# Nanobody design against L-iditol 2-dehydrogenase

Target, L-iditol 2-dehydrogenase from Pseudomonadota: MKLKHKVAIVTGAAGGIGLAVARRYLAEGARCLLVDLRLSPELQALAGGPDADNTALLAADIGKRDDIEHIVRAATERFGRVDILYNNAALFDLAPLLEASWDSYERLFAVNVKGMFFLMQVAARQMAAQGEGGKIINLSSQAGRRGEALVAHYCASKAAVISYTQSAALALAPHGINVNAIAPGVVDTPMWDQVDAQFARYEGLGPGEKKRRVGAAVPLGRMGRPEDLCGAAVFLASADADYITAQTLNVDGGNWMS

Starting nanobody, numbered sequentially along the chain: QVQLVESGGGLVQAGGSLRLSCAASGRTSGVDEWGWFRQAQGKEREFVATIEVSGGSTYYTNSVKGRFTISRDDATNTVYLQMNSLKPEDTAIYYCAATVVRRFPGGKARLILYYWGQGTQVTVSS

All structures and outcomes here are computed predictions, and none has been measured in an experiment.

## Candidate 1

With K108L and Y114F, both in CDR3, the nanobody is a poorer predicted binder than the starting design, which serves as the reference. Position 108 keeps its backbone hydrogen bond to the target's Asp67. Phe114 rests against the target's Ala47, as the tyrosine does, and also reaches Leu57. The contacts do not explain the decline, though removing a positive charge near Asp67 or the tyrosine's hydroxyl could contribute. Neither change is kept.

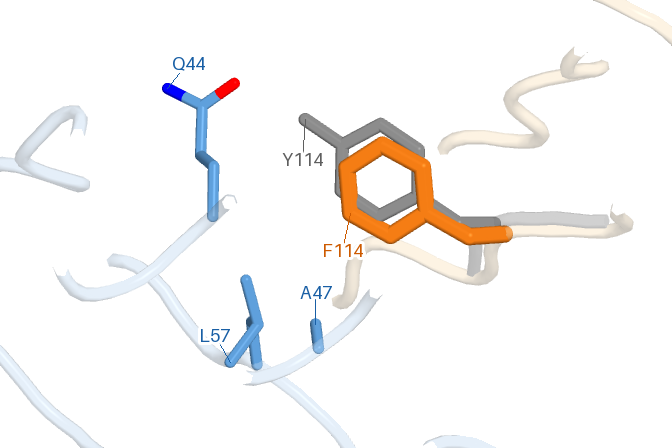
Y114F beside target Gln44, Ala47 and Leu57, with the old side chain in gray, the new one in orange and target residues in blue. Each close-up shows one of several predicted models, with close polar atoms joined by dashes; the text goes by what most predictions agree on, which may be fewer bonds.

## Candidate 2

G107Y, K108R and Y114S together send computed binding sharply down. In the reference, CDR3's Gly107 grazes the target's Asp66, Asp67 and His70, Lys108 bonds to Asp67 through its backbone, and Tyr114 covers Ala47. The candidate has no reliably modelled binding position, so its contacts cannot be read. Tyrosine may be too bulky for the glycine's place, and serine may leave a gap at 114.

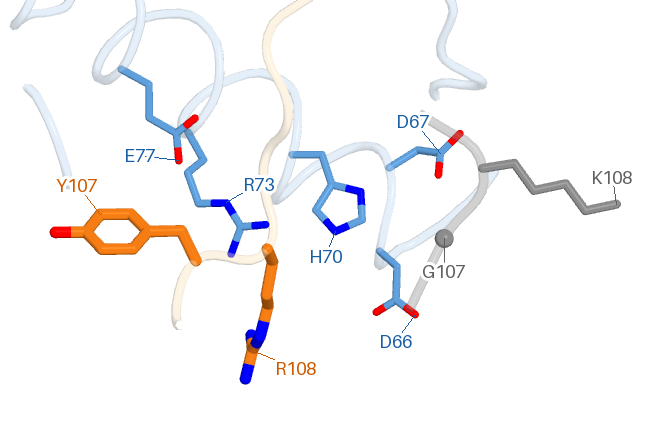
K108R and G107Y laid onto the reference's pose, near target Asp66, Asp67, His70, Arg73 and Glu77.

## Candidate 3

The CDR3 combination R110M, L111F and L113I is predicted to be very harmful. The reference's Arg110 pairs backbone to backbone with the target's Ala59 and lies against it, Leu111 meets Leu58 on the same strand, and Leu113 only brushes Arg78. No trustworthy complex emerges for the candidate. A larger ring at 111 might disturb the strand pairing, but the effects cannot be separated.

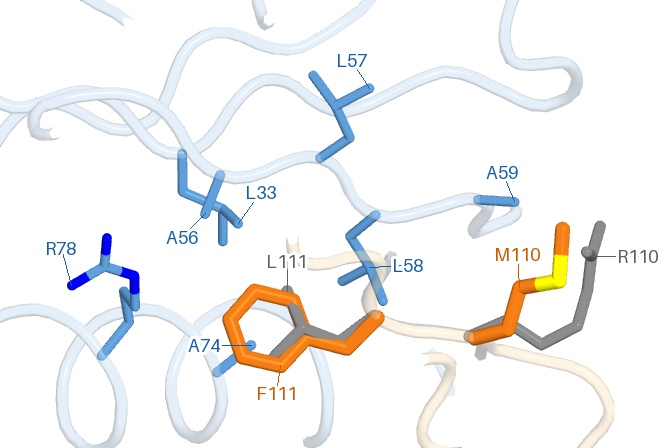
L111F and R110M near target Ala56, Leu57, Leu58 and Ala59.

## Candidate 4

I112L and Y114I, in CDR3, make a better predicted binder. Leu112 retains the isoleucine's contact with the target's Leu39 and its backbone bond to Leu57, and adds packing against Gln44. Position 114 shifts from the target's Ala47 to Gln44. The nanobody's framework also joins in, with Phe37 meeting Gln44 and Ala45, and Phe47 meeting Pro41.

The new aliphatic pair may let this target helix settle closer to the framework. Both changes are carried into the new reference.

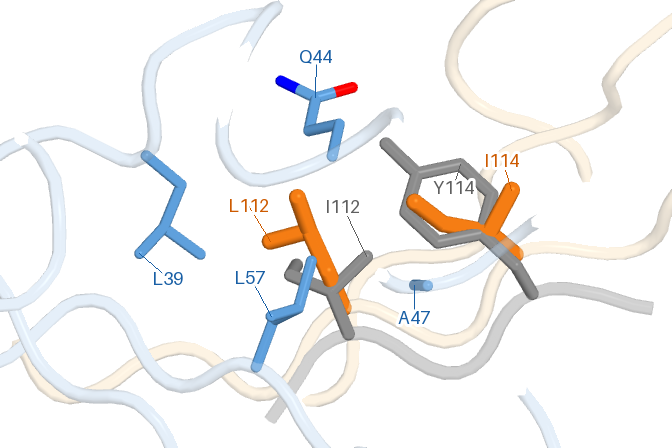
I112L and Y114I with target Leu39, Gln44, Ala47 and Leu57.

## Candidate 5

Computed binding falls steeply with F104Y and A109H, both in CDR3. The reference's Phe104 nestles among the target's Leu58, His70, Arg73 and Ala74, while Ala109 touches His70 and makes a backbone hydrogen bond to Asp67. The candidate cannot be placed on the target with confidence. Both new side chains are larger and more polar, so either might fit badly around His70.

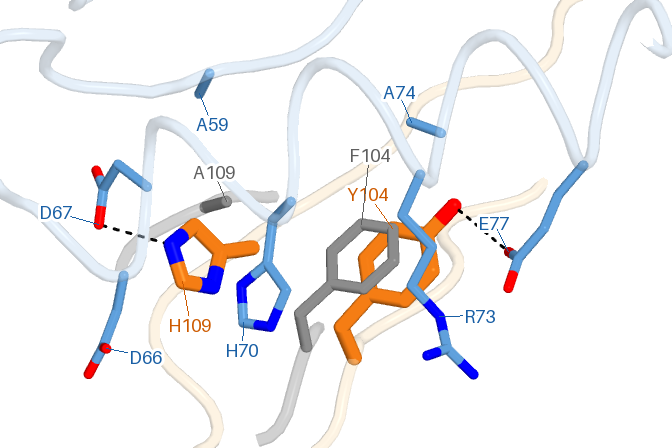
F104Y and A109H near target Asp67, His70, Arg73 and Ala74.

## Candidate 6

G55D in CDR2 and L112A in CDR3 are predicted to be harmless, leaving the design about level with the reference. Position 55 has no lasting target contact in either form. Ala112 gives up the target's Gln44 but keeps Leu39 and the backbone bond to Leu57. Meanwhile, the nanobody's Glu33 and Thr99 gain hydrogen bonds to Gln44, which may offset the lost packing. The reference stays.

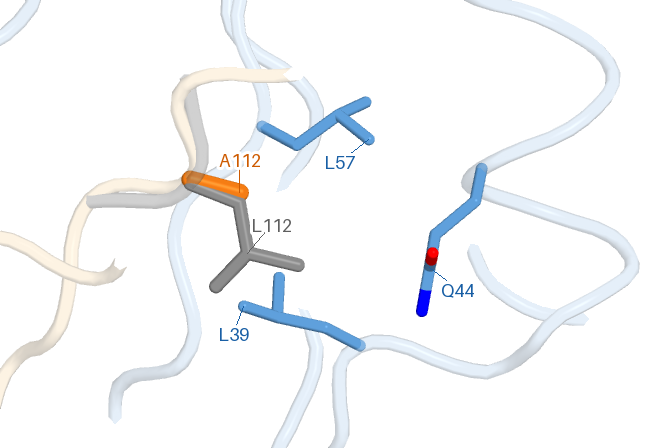
L112A with target Leu39, Gln44 and Leu57.

## Candidate 7

G106D with L111K gives a far poorer predicted binder. CDR3's Gly106 only skims the target's Asp66 and His70. The aspartate hydrogen-bonds to His70, but brings a negative charge close to Asp66. Lys111 largely loses the leucine's packing on the target's Leu58.

The nanobody's Phe104 also leaves Arg73 and Ala74, and Pro105 loses its bond to His70, although Arg110 gains one to the backbone of target Leu37. Charge repulsion and lost hydrophobic contact probably outweigh the new bonds.

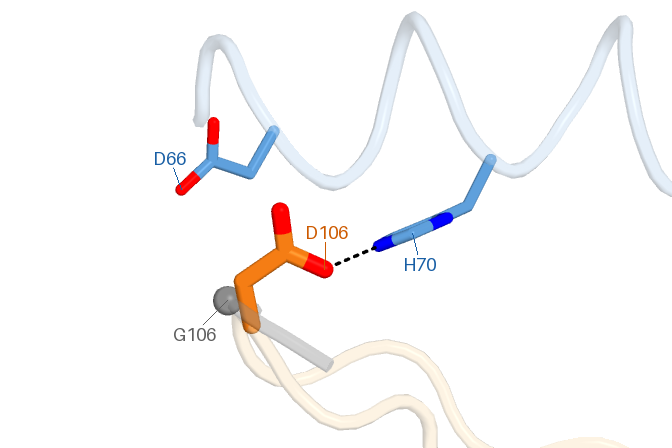
G106D beside target Asp66 and His70.

## Candidate 8

On its own, F104S is predicted to be strongly harmful. Serine touches the target's His70 and hydrogen-bonds to it, but the phenylalanine's contacts with Leu58, Arg73 and Ala74 disappear. This CDR3 position appears to need nonpolar bulk, for which a hydrogen bond from a small side chain is a poor substitute.

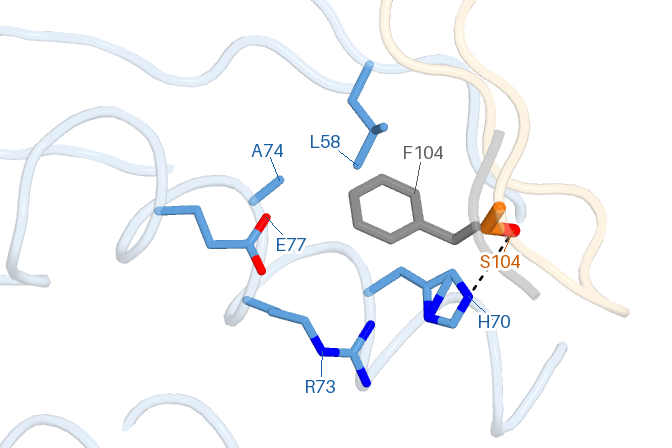
F104S with target Leu58, His70, Arg73, Ala74 and Glu77.

## Candidate 9

Combining G106S, L111I and L112T in CDR3 drives computed binding far down. In the reference, Gly106 sits at the edge of the target's Asp66 and His70, Leu111 rests on Leu58, and Leu112 contacts Leu39, Gln44 and Leu57. The candidate's placement is too uncertain to show what survives. Since alanine is tolerated at 112, smaller size there is an unlikely explanation. Branching near the backbone at 111 and 112, or threonine's polarity, may matter more.

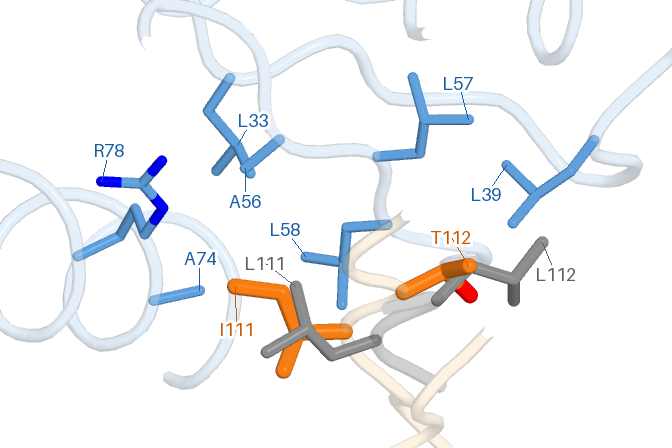
L112T and L111I near target Leu39, Leu57 and Leu58.

## Candidate 10

E33Q, in CDR1, leaves computed binding essentially unchanged. Glutamate and glutamine both make only marginal contact with the target's Gln44, so the charge seems to matter little in this design. The reference keeps Glu33.

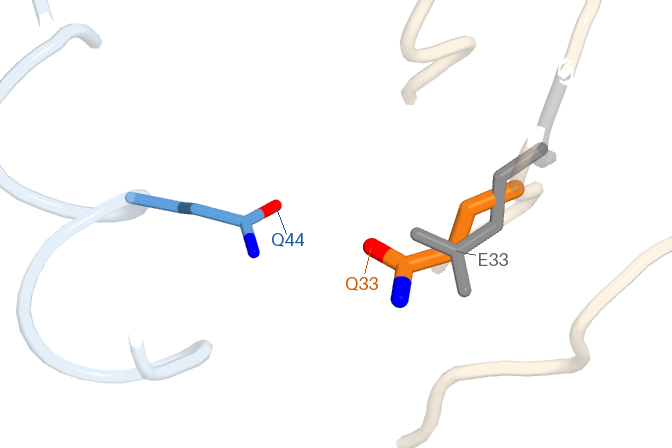
E33Q next to target Gln44.

## Candidate 11

Computed binding goes up with T99V, F104L and G106R, all in CDR3. Val99, like the threonine, hardly reaches the target's Gln44. Leu104 keeps only His70 from the phenylalanine's contacts, but remains sizeable and nonpolar. Arg106 now lies against the target's Asp66 and makes a backbone hydrogen bond to His70. Elsewhere, the nanobody's Arg110 bonds to the backbone of target Leu37, and Leu112 adds packing on Leu57.

A positive side chain plausibly suits the acidic Asp66, although no single change can be credited. All three enter the reference.

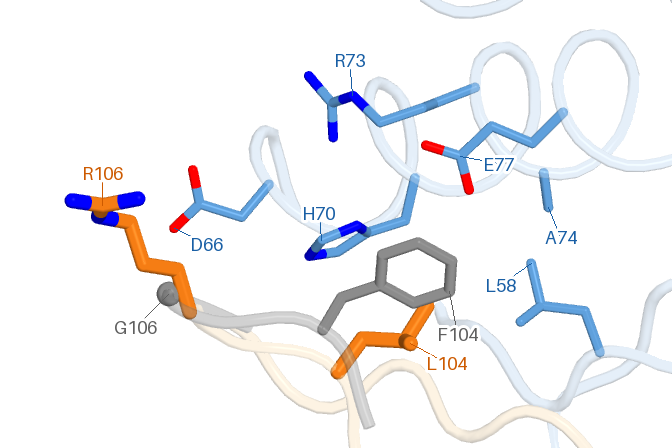
F104L and G106R near target Leu58, Asp66, His70, Arg73 and Ala74.

## Candidate 12

V101A is predicted to be helpful. Neither valine nor alanine at this CDR3 position holds a steady contact with the target. Thr50 in CDR2 gains packing on the target's Pro41, while the nanobody's Arg110 loses its bond to Leu37. The benefit is presumably indirect, perhaps through the way the loop folds. This candidate becomes the reference.

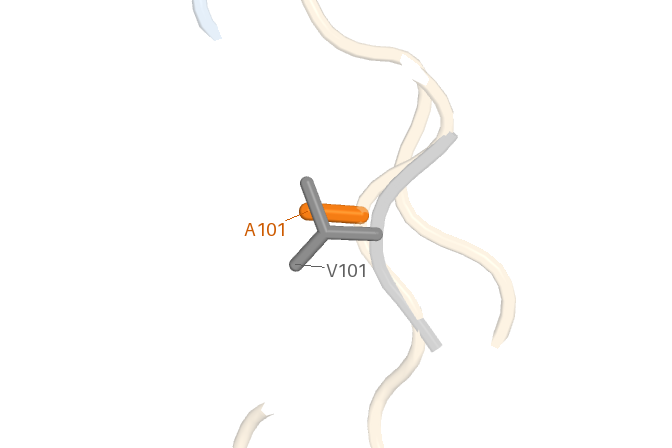
V101A, with no target residue close enough to be drawn.

## Candidate 13

With E33Y in CDR1 and R110A and L111V in CDR3, the design is a much poorer predicted binder. Glu33, which hydrogen-bonds to the target's Gln44 in the current reference, gives way to a tyrosine lying on Leu39. Ala110 preserves the backbone pairing with Ala59, but the shorter Val111 scarcely reaches Leu58.

In the framework, Glu44 loses its salt bridge to the target's Arg23 and Arg45 its packing on Gly48, while CDR2's Thr50 leaves Pro41. New contacts with the target's Pro50, Leu39 and Ala59 suggest that the nanobody shifts into a less favorable position.

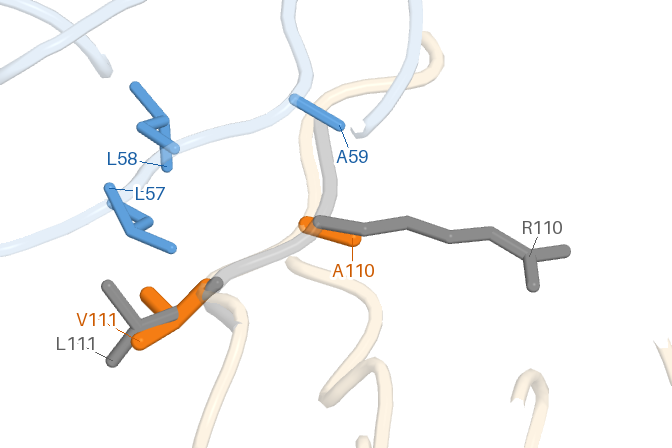
R110A and L111V with target Leu57, Leu58 and Ala59.

## Candidate 14

V99T and K108S, in CDR3, are predicted to be harmless but bring no clear gain. Thr99 hydrogen-bonds to the target's Gln44, which valine barely reaches. Ser108 keeps the backbone bond to the target's Asp67 and adds side-chain bonds to Lys64 and Asp67. The nanobody's Thr50, however, loses Pro41. Position 108 apparently does not require a positive charge, at least when a polar residue replaces it. The reference stays.

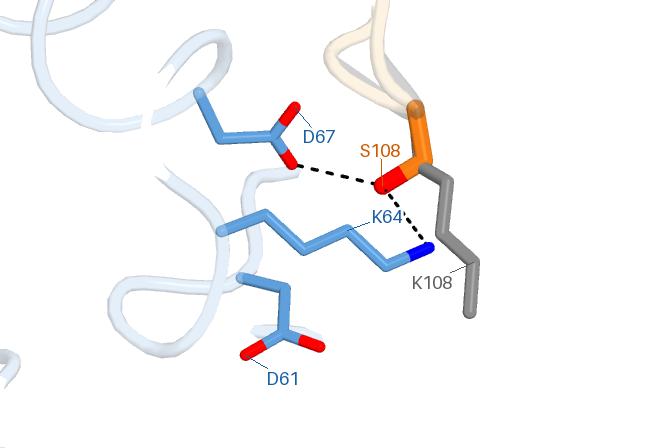
K108S with target Asp61, Lys64 and Asp67.

## Candidate 15

The CDR3 pair L104Q and R110G lowers computed binding severely. Gln104 loses the leucine's packing on the target's His70 and finds no stable replacement. Gly110 still pairs with Ala59, and the nanobody's Ala109 gains contact with Ala60. However, Pro105 loses its bond to His70, Arg106 leaves Asp66, and Thr50 leaves Pro41. A polar residue at 104, a more flexible backbone at 110, or both may loosen the loop.

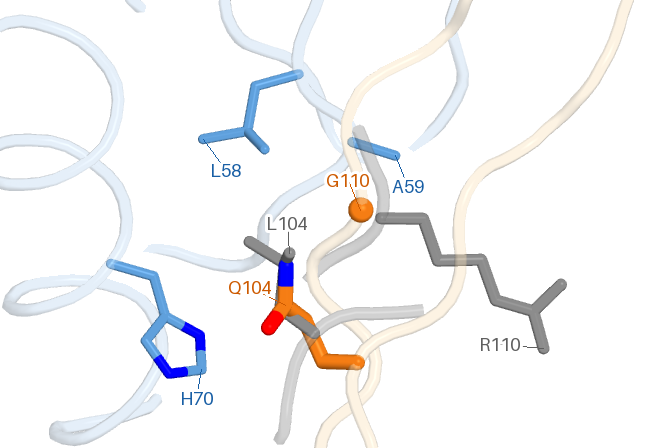
R110G and L104Q with target Leu58, Ala59 and His70.

## What the target favors

Candidate 12 is the best design overall and a far better predicted binder than the start. It carries T99V, V101A, F104L, G106R, I112L and Y114I.

Final sequence: QVQLVESGGGLVQAGGSLRLSCAASGRTSGVDEWGWFRQAQGKEREFVATIEVSGGSTYYTNSVKGRFTISRDDATNTVYLQMNSLKPEDTAIYYCAAVVARRLPRGKARLLLIYWGQGTQVTVSS

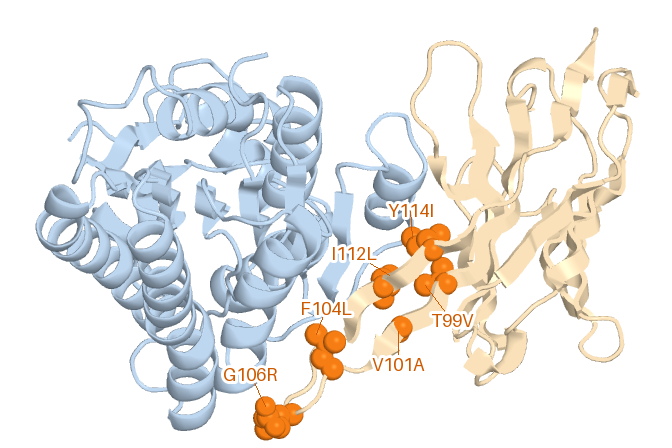
The final complex, with the target in pale blue, the nanobody in pale orange and side chains that differ from the start as orange spheres.

The predictions favor a CDR3 whose backbone pairs with the target's Leu57 and Ala59 through positions 112 and 110. Leu111, resting on Leu58, and Arg110 are best retained. Every candidate replacing either has much lower computed binding, though always with other changes present.

Against the target helix bearing Asp66, Asp67 and His70, the models favor leucine or phenylalanine at 104 and a positive residue at 106. Backbone bonds from 105, 106, 108 and 109 hold this stretch, and lysine or serine suits 108.

Around the target's Leu39 and Gln44, the favored pair is Leu112 and Ile114, with alanine tolerated at 112. The nanobody's Phe37, Phe47, Thr50, Arg45 and Trp116 cover the target from Pro41 to Gly48, and its Glu44 pairs with Arg23. Alanine is preferred to valine at 101 despite making no steady contact.

The predictions argue most directly against a small polar residue at 104. Combined changes also suggest avoiding other polar residues there, a negative charge at 106 and added bulk at 107 or 109. Extra hydrogen bonds do not reliably raise computed binding, especially where packing is lost.